# Design review: a nanobody against a GNAT family acetyltransferase

The target is an acetyltransferase (GNAT) family protein from Eubacteriales.

Target sequence: MVAYYLDNRKIVGYYSLLLQEDNQCELNNLSVLPDYRHNNIGTALLNDAFIRAKNMGCVKINIGIVEENKILRKWYEDNGFTHTGIKKYDFFPFTCGYMEKPLQSKF

Starting nanobody, numbered sequentially rather than by an antibody scheme: QLQLVESGGGLVQAGGSLRLSCTASGSGFQMGWFRQGPGKEREFVAVIFGSDGEAYYVDSVKGRFTISRDNAKNTLYLQMNSLKSEDTAVYYCAAFNFSYKKKIYWGKGTRVTVSS

Here is the predicted structure of the unmutated complex.
């Protein structure tokens, strides 16, 4: 599924969720237009993704990152993700990093 | 089962342009393009990767090829400009499920022939 963030009917950000086995999902394509960055839109989209994943029955949300992107990794860590591993595929010019966040049922 | 259907291949003169399309039967995957030239192994071309969905390219196509997607149509594109004879290949759409099973899904490919 894909979700959009709107500002006066203009799409300025989005994300997608891929449903996986064992009540998990993968968050992909979390993106905000350059002119709208640093306005907490990315965090709003990420929090919406947690809610939607939980409503879909997911107990954990997974992401892949470019491992070399230390700023993005820190941002996800600040939002409750834990780094779980890396993999270097011979065909990619970057290292894949894996992160996950459990989705809590209590608040 | 995820299905990937490529289109847009053909014969083009060197210096020309083509736009490849790949329609996916499902959404939310990481997606990219690979190619296999005559007598060569399949090689990476471009990918929209990761939680932030940034584009990455093999060096030989940087500045000439642009990968993009239309989420409403579940469609991945490859705009190929300034084509060269070494770009002659079968181009494959790929979709990735990286975080759990690390599975790669492949399309059947679309042929691109660049003539002088």

None of these binders has been made or tested, so all structures and binding effects are predictions.

## Round 1: F49H/G50N

F49H/G50N ranks worse than the starting design. Binder H49 still meets target I65, V66 and F94 but loses C96, and its polar ring probably suits this hydrophobic patch less well. Binder N50 rests against target N29 without the backbone hydrogen bond that glycine makes.

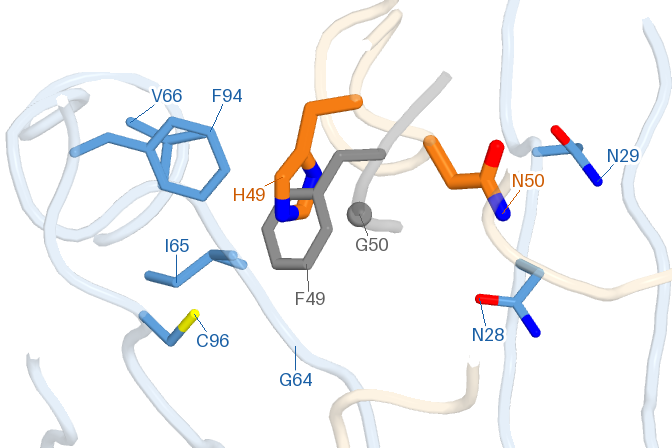
F49H/G50N, with old side chains in gray, new ones in orange, and target residues including N29, V66 and F94 in blue. In every panel, a dashed line is a polar contact in that particular model; the text follows the consensus of the predictions, so the two can differ.

## Round 2: F29Y/S99F

F29Y/S99F leaves predicted binding about the same and is not kept. Either ring at binder position 29 lies against target L18. Binder F99 gives up serine's hydrogen bonds to target Q20 and E26 while reaching I63 and Y98, possibly an even trade.

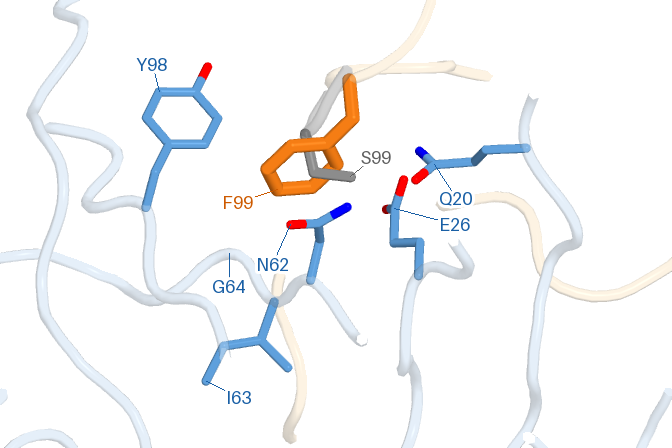
S99F with target Q20, E26, I63 and Y98.

## Round 3: G28S/N97M

G28S/N97M is predicted to weaken binding. Binder S28 adds a hydrogen bond to the backbone of target L17, but nonpolar M97 loses asparagine's bond to target Q20. The nanobody also shifts, and its S51 loses a backbone bond to target N29.

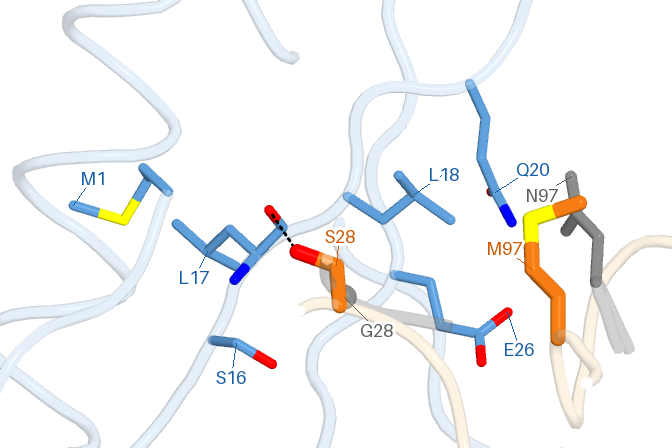
G28S/N97M with target L17, L18, Q20 and E26.

## Round 4: G28R/Q30R

The calculation disfavors G28R/Q30R. Binder R28 reaches target V2, Y4 and S16, while binder R30 exchanges a hydrogen bond to target N28 for one to the G64 backbone. Fitting two long side chains may cause the accompanying shift, which costs hydrophobic contacts with target F91, F92 and C96.

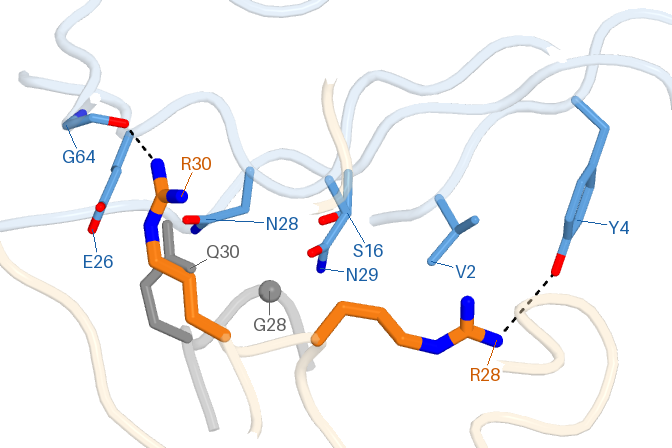
G28R/Q30R with target V2, Y4, S16 and G64.

## Round 5: G28N/Y56H

G28N/Y56H underperforms in silico. Binder N28 adds contacts with target S16, L17 and L18, and binder H56 keeps tyrosine's partners, target V66 and F94. Although binder N97 leaves target L18, the contacts do not clearly explain the decline.

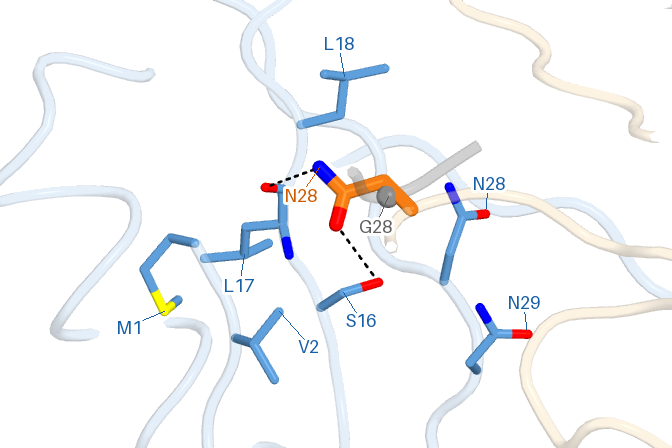
G28N with target S16, L17, L18 and N28.

## Round 6: F29Y/I104F

F29Y/I104F is expected to enhance affinity and becomes the best design so far. Binder Y29 stays against target L18. Where binder I104 only grazes target F91, phenylalanine lies against both Y89 and F91. This aromatic packing is a plausible source of the gain, though it is not isolated, and binder K101 also gains a salt bridge to target D22.

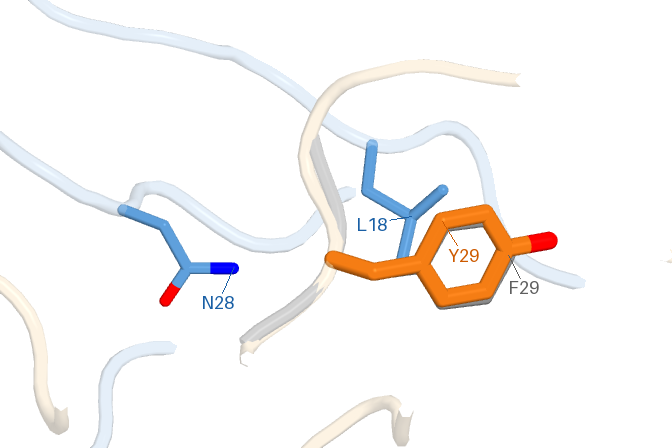
F29Y with target L18 and N28.

## Round 7: Q30D/S99F

Q30D/S99F ranks worse than the round 6 design. Binder D30 loses glutamine's hydrogen bond to target N28 and puts a negative charge near target E26. Binder F99 again forfeits serine's hydrogen bonds. Since the earlier pair containing S99F is neutral, charge repulsion in this pose seems the likelier cost.

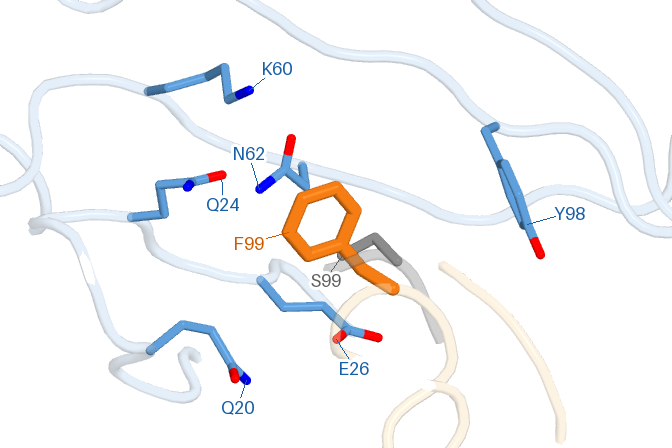
S99F with target Q20, E26 and N62.

## Round 8: G28T/S99N

G28T/S99N is predicted to weaken binding greatly. Binder T28 keeps the backbone bond to target N28, but binder N99 loses the bonds to target Q20 and E26 and offers little packing in return. The pose moves too, separating binder Y29 from target L18.

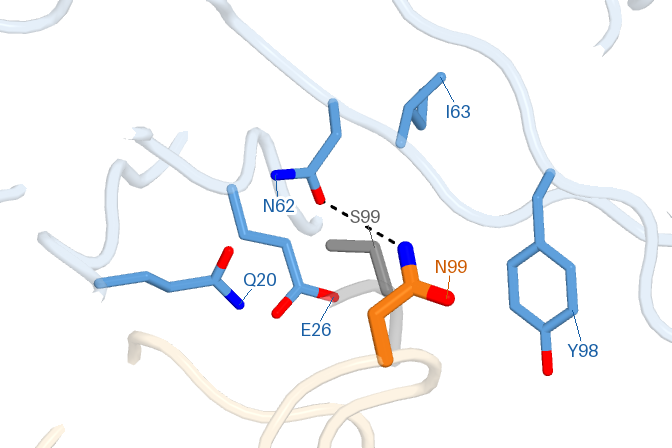
S99N with target Q20, E26, N62 and Y98.

## Round 9: S99Y/K101P

S99Y/K101P outperforms the best design so far in silico, and both replacements are kept. Binder Y99 loses serine's side-chain bonds but retains the backbone bond to target E26, spreads over N62, I63 and Y98, and hydrogen-bonds to E100. Binder P101 trades salt bridges with target E21 and D22 for contact with Y89. The nanobody settles into a new pose, where broader packing may outweigh the lost charge pairs.

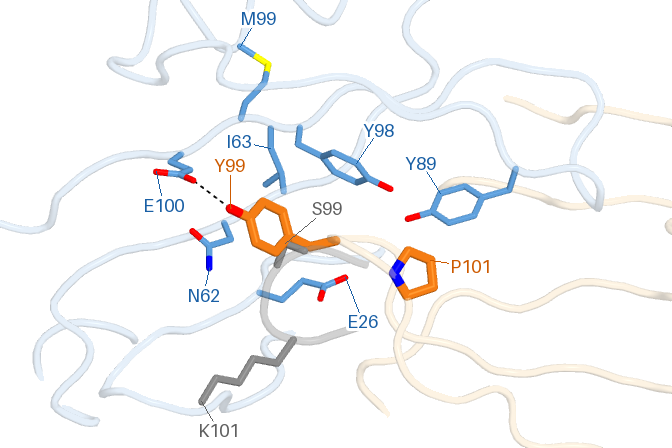
S99Y/K101P with target E26, Y89, Y98 and E100.

## Round 10: F98L/Y100R

F98L/Y100R is expected to reduce affinity relative to the round 9 design. Binder L98 stays among target G64, I65, F94 and C96 but loses F92 and a backbone bond to E26. Binder R100, like the tyrosine it replaces, lies on target Y98, and its charge finds no new partner.

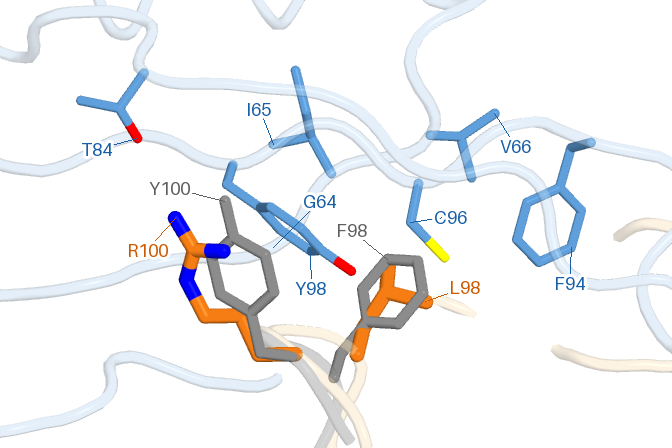
F98L/Y100R with target I65, F94, C96 and Y98.

## Round 11: F49I/Y100R

With F49I/Y100R, the design ranks worse. Binder I49 still touches target V66 and F94, and binder R100 still touches target Y98. Binder E54 loses its bond to target N69, but other contacts appear. Removing two flat aromatic faces may loosen the fit, though the contacts leave the cause open.

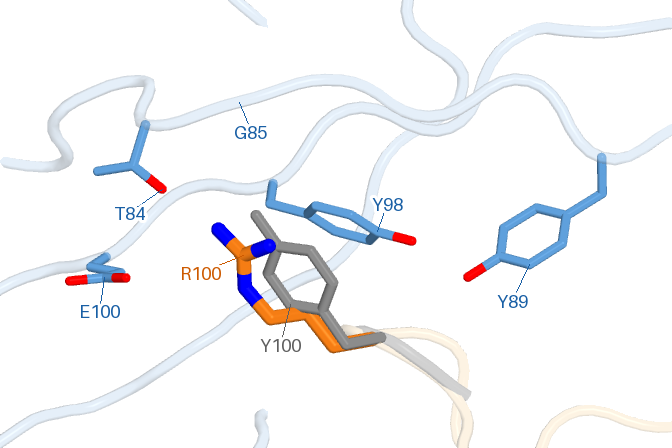
Y100R with target Y89, Y98 and E100.

## Round 12: Q30E/F98L

Q30E/F98L is favored by the calculation and carried forward. Binder position 30 moves its hydrogen bond from target N28 to N29, whose amide can donate to a carboxylate. Binder L98 keeps all of phenylalanine's packing partners, this time including target F92. Binder S27, G28 and G50 gain bonds to target Y4, S16 and V32, respectively. The contrast with round 10 suggests that leucine's value depends on the accompanying replacement.

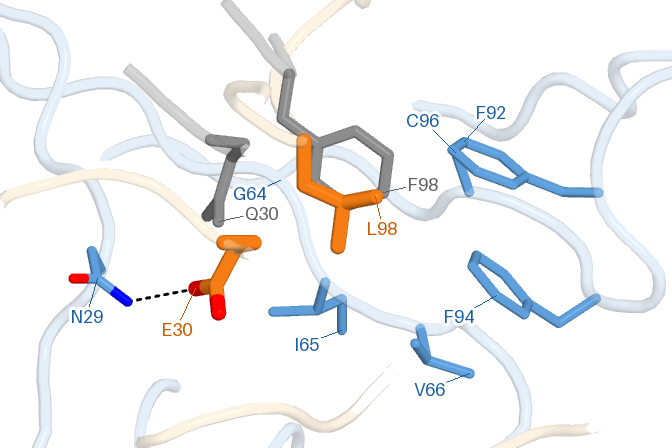
Q30E/F98L with target N29, I65, F92 and F94.

## Round 13: F49Y/S51Y

F49Y/S51Y ranks far worse than the round 12 design. Binder Y49 leaves target F94 and bonds to the G64 backbone, while binder Y51 reaches target V32, G42 and W75. The added bulk may displace the loop, since binder G50 loses its backbone bonds to target V32 and R37.

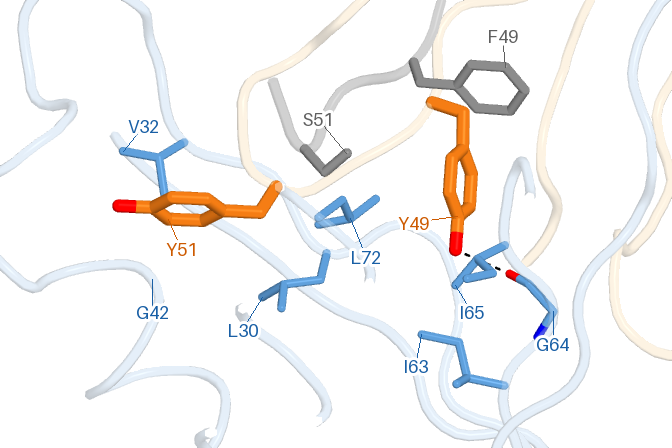
F49Y/S51Y with target V32, G42, G64 and L72.

## Round 14: Y56F/F96I

Y56F/F96I is expected to reduce affinity sharply. Binder F56 keeps target V66 and F94, and binder I96 keeps target F92, so the contacts do not account for the drop. The binder may need the hydroxyl at 56, the ring at 96, or both.

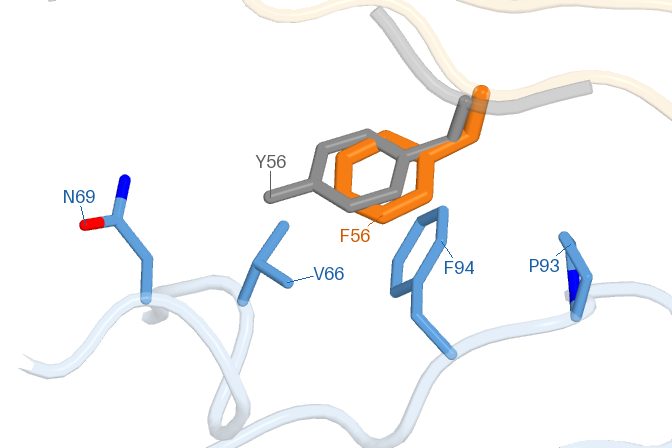
Y56F with target V66, N69 and F94.

## Round 15: S51Y/Y100G

S51Y/Y100G ranks about level with the best design so far and is not adopted. Binder Y51 keeps the backbone bond to target L30 and adds packing with V32 and W75. Binder G100 holds target Y98 through its backbone alone, so gain and loss may cancel. Tyrosine at 51 appears tolerable when binder F49 remains.

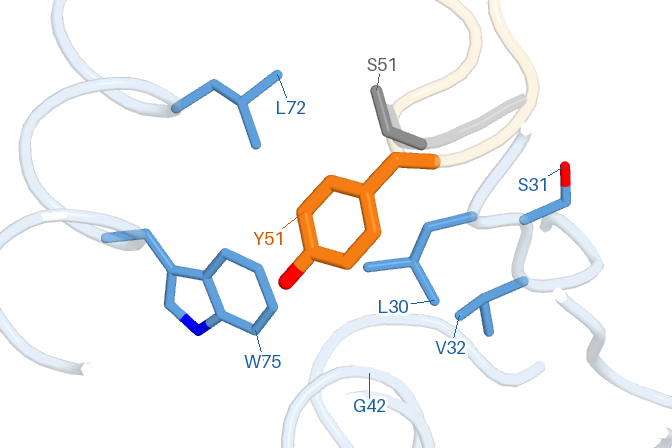
S51Y with target L30, V32, L72 and W75.

## Round 16: E30D/Y100R

E30D/Y100R makes little difference in silico, so the round 12 design stays. Binder D30 keeps the hydrogen bond to target N29 but not the packing, and binder R100 keeps the packing on target Y98 but not the backbone bond. Unlike in round 7, aspartate shows no close approach to target E26, which may be why it is tolerated.

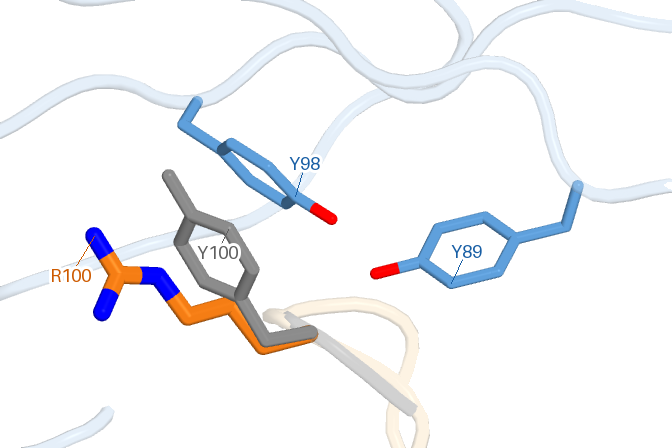
Y100R with target Y89 and Y98.

## Round 17: Y56A/Y99L

The calculation strongly disfavors Y56A/Y99L. Binder A56 loses target V66 and scarcely reaches F94, whereas binder L99 retains tyrosine's neighbors. Uncovering that hydrophobic patch is a likely cost, but the replacements are not separated, and binder G50 also loses its bonds to target V32 and R37.

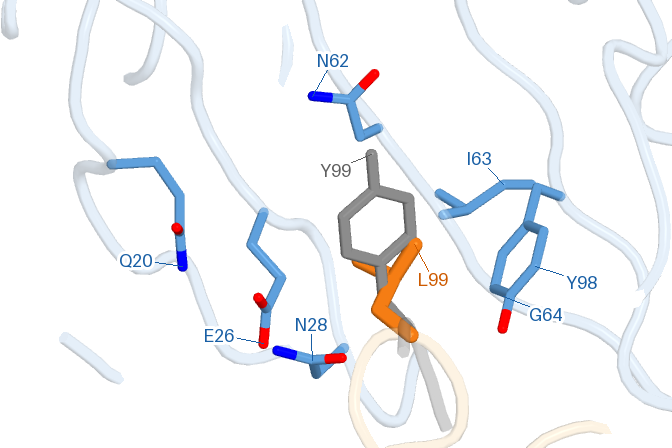
Y99L with target E26, N62, I63 and Y98.

## Round 18: G28N/F96M

G28N/F96M underperforms by a wide margin in silico. The backbone bond from binder position 28 switches from target S16 to N28, and bonds made by binder S27, E30 and G50 disappear. Binder M96 still touches target F92, though a flexible chain may substitute poorly for a ring.

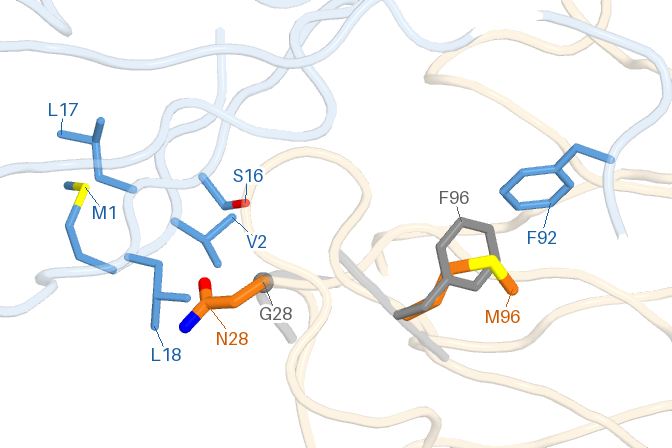
G28N/F96M with target S16, L18 and F92, the old binder overlaid on the new pose.

## Round 19: G50A/Y100R

G50A/Y100R is predicted to weaken binding. Binder A50 loses glycine's backbone bonds to target V32 and R37, and neighboring S51 lets go of target L30 and L72. Binder R100 again loses the backbone bond to target Y98. Since round 16 tolerates that loss, the likelier problem is a loop with little room for a methyl group.

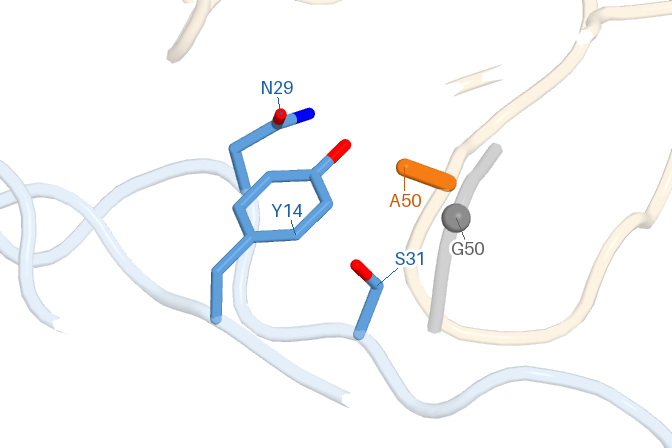
G50A with target Y14, N29 and S31.

## The final design and what the target favors

The best design overall comes from round 12. It carries F29Y/Q30E/F98L/S99Y/K101P/I104F and ranks far better than the start, with a confidently predicted interface.

Final sequence: QLQLVESGGGLVQAGGSLRLSCTASGSGYEMGWFRQGPGKEREFVAVIFGSDGEAYYVDSVKGRFTISRDNAKNTLYLQMNSLKSEDTAVYYCAAFNLYYPKKFYWGKGTRVTVSS

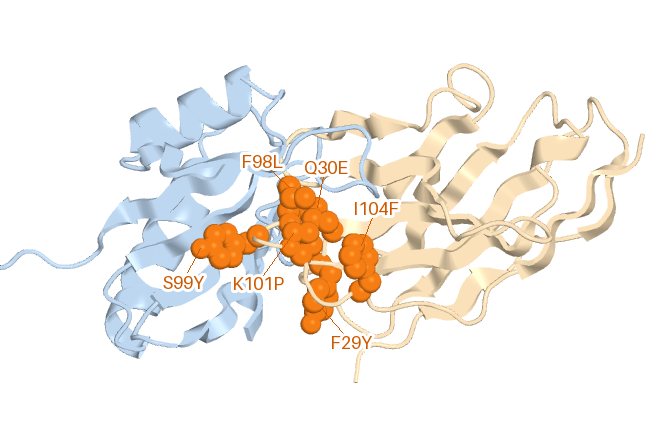
The final complex, with the target in pale blue, the binder in pale orange and side chains that differ from the start as orange spheres.

The predictions favor hydrophobic cover over target V66, Y89, F91, F92 and F94. Binder F49 and Y56 cover target V66 and F94, while binder F44, F96, P101 and F104 meet the aromatic loop from target Y89 to P93. Binder L98 fits beside target I65 and C96, and binder Y99 and Y100 both lie against target Y98.

They also favor a hydrogen-bond network built largely on small residues. Binder G28 holds target S16, binder G50 and S51 hold target V32 and L30, and an acidic side chain at binder position 30 bonds to target N29.

Because every replacement comes in a pair, single-position preferences remain inferences. The calculation disfavors designs that enlarge binder G28 or G50, replace binder F49, Y56 or F96, or bring a negative charge close to target E26.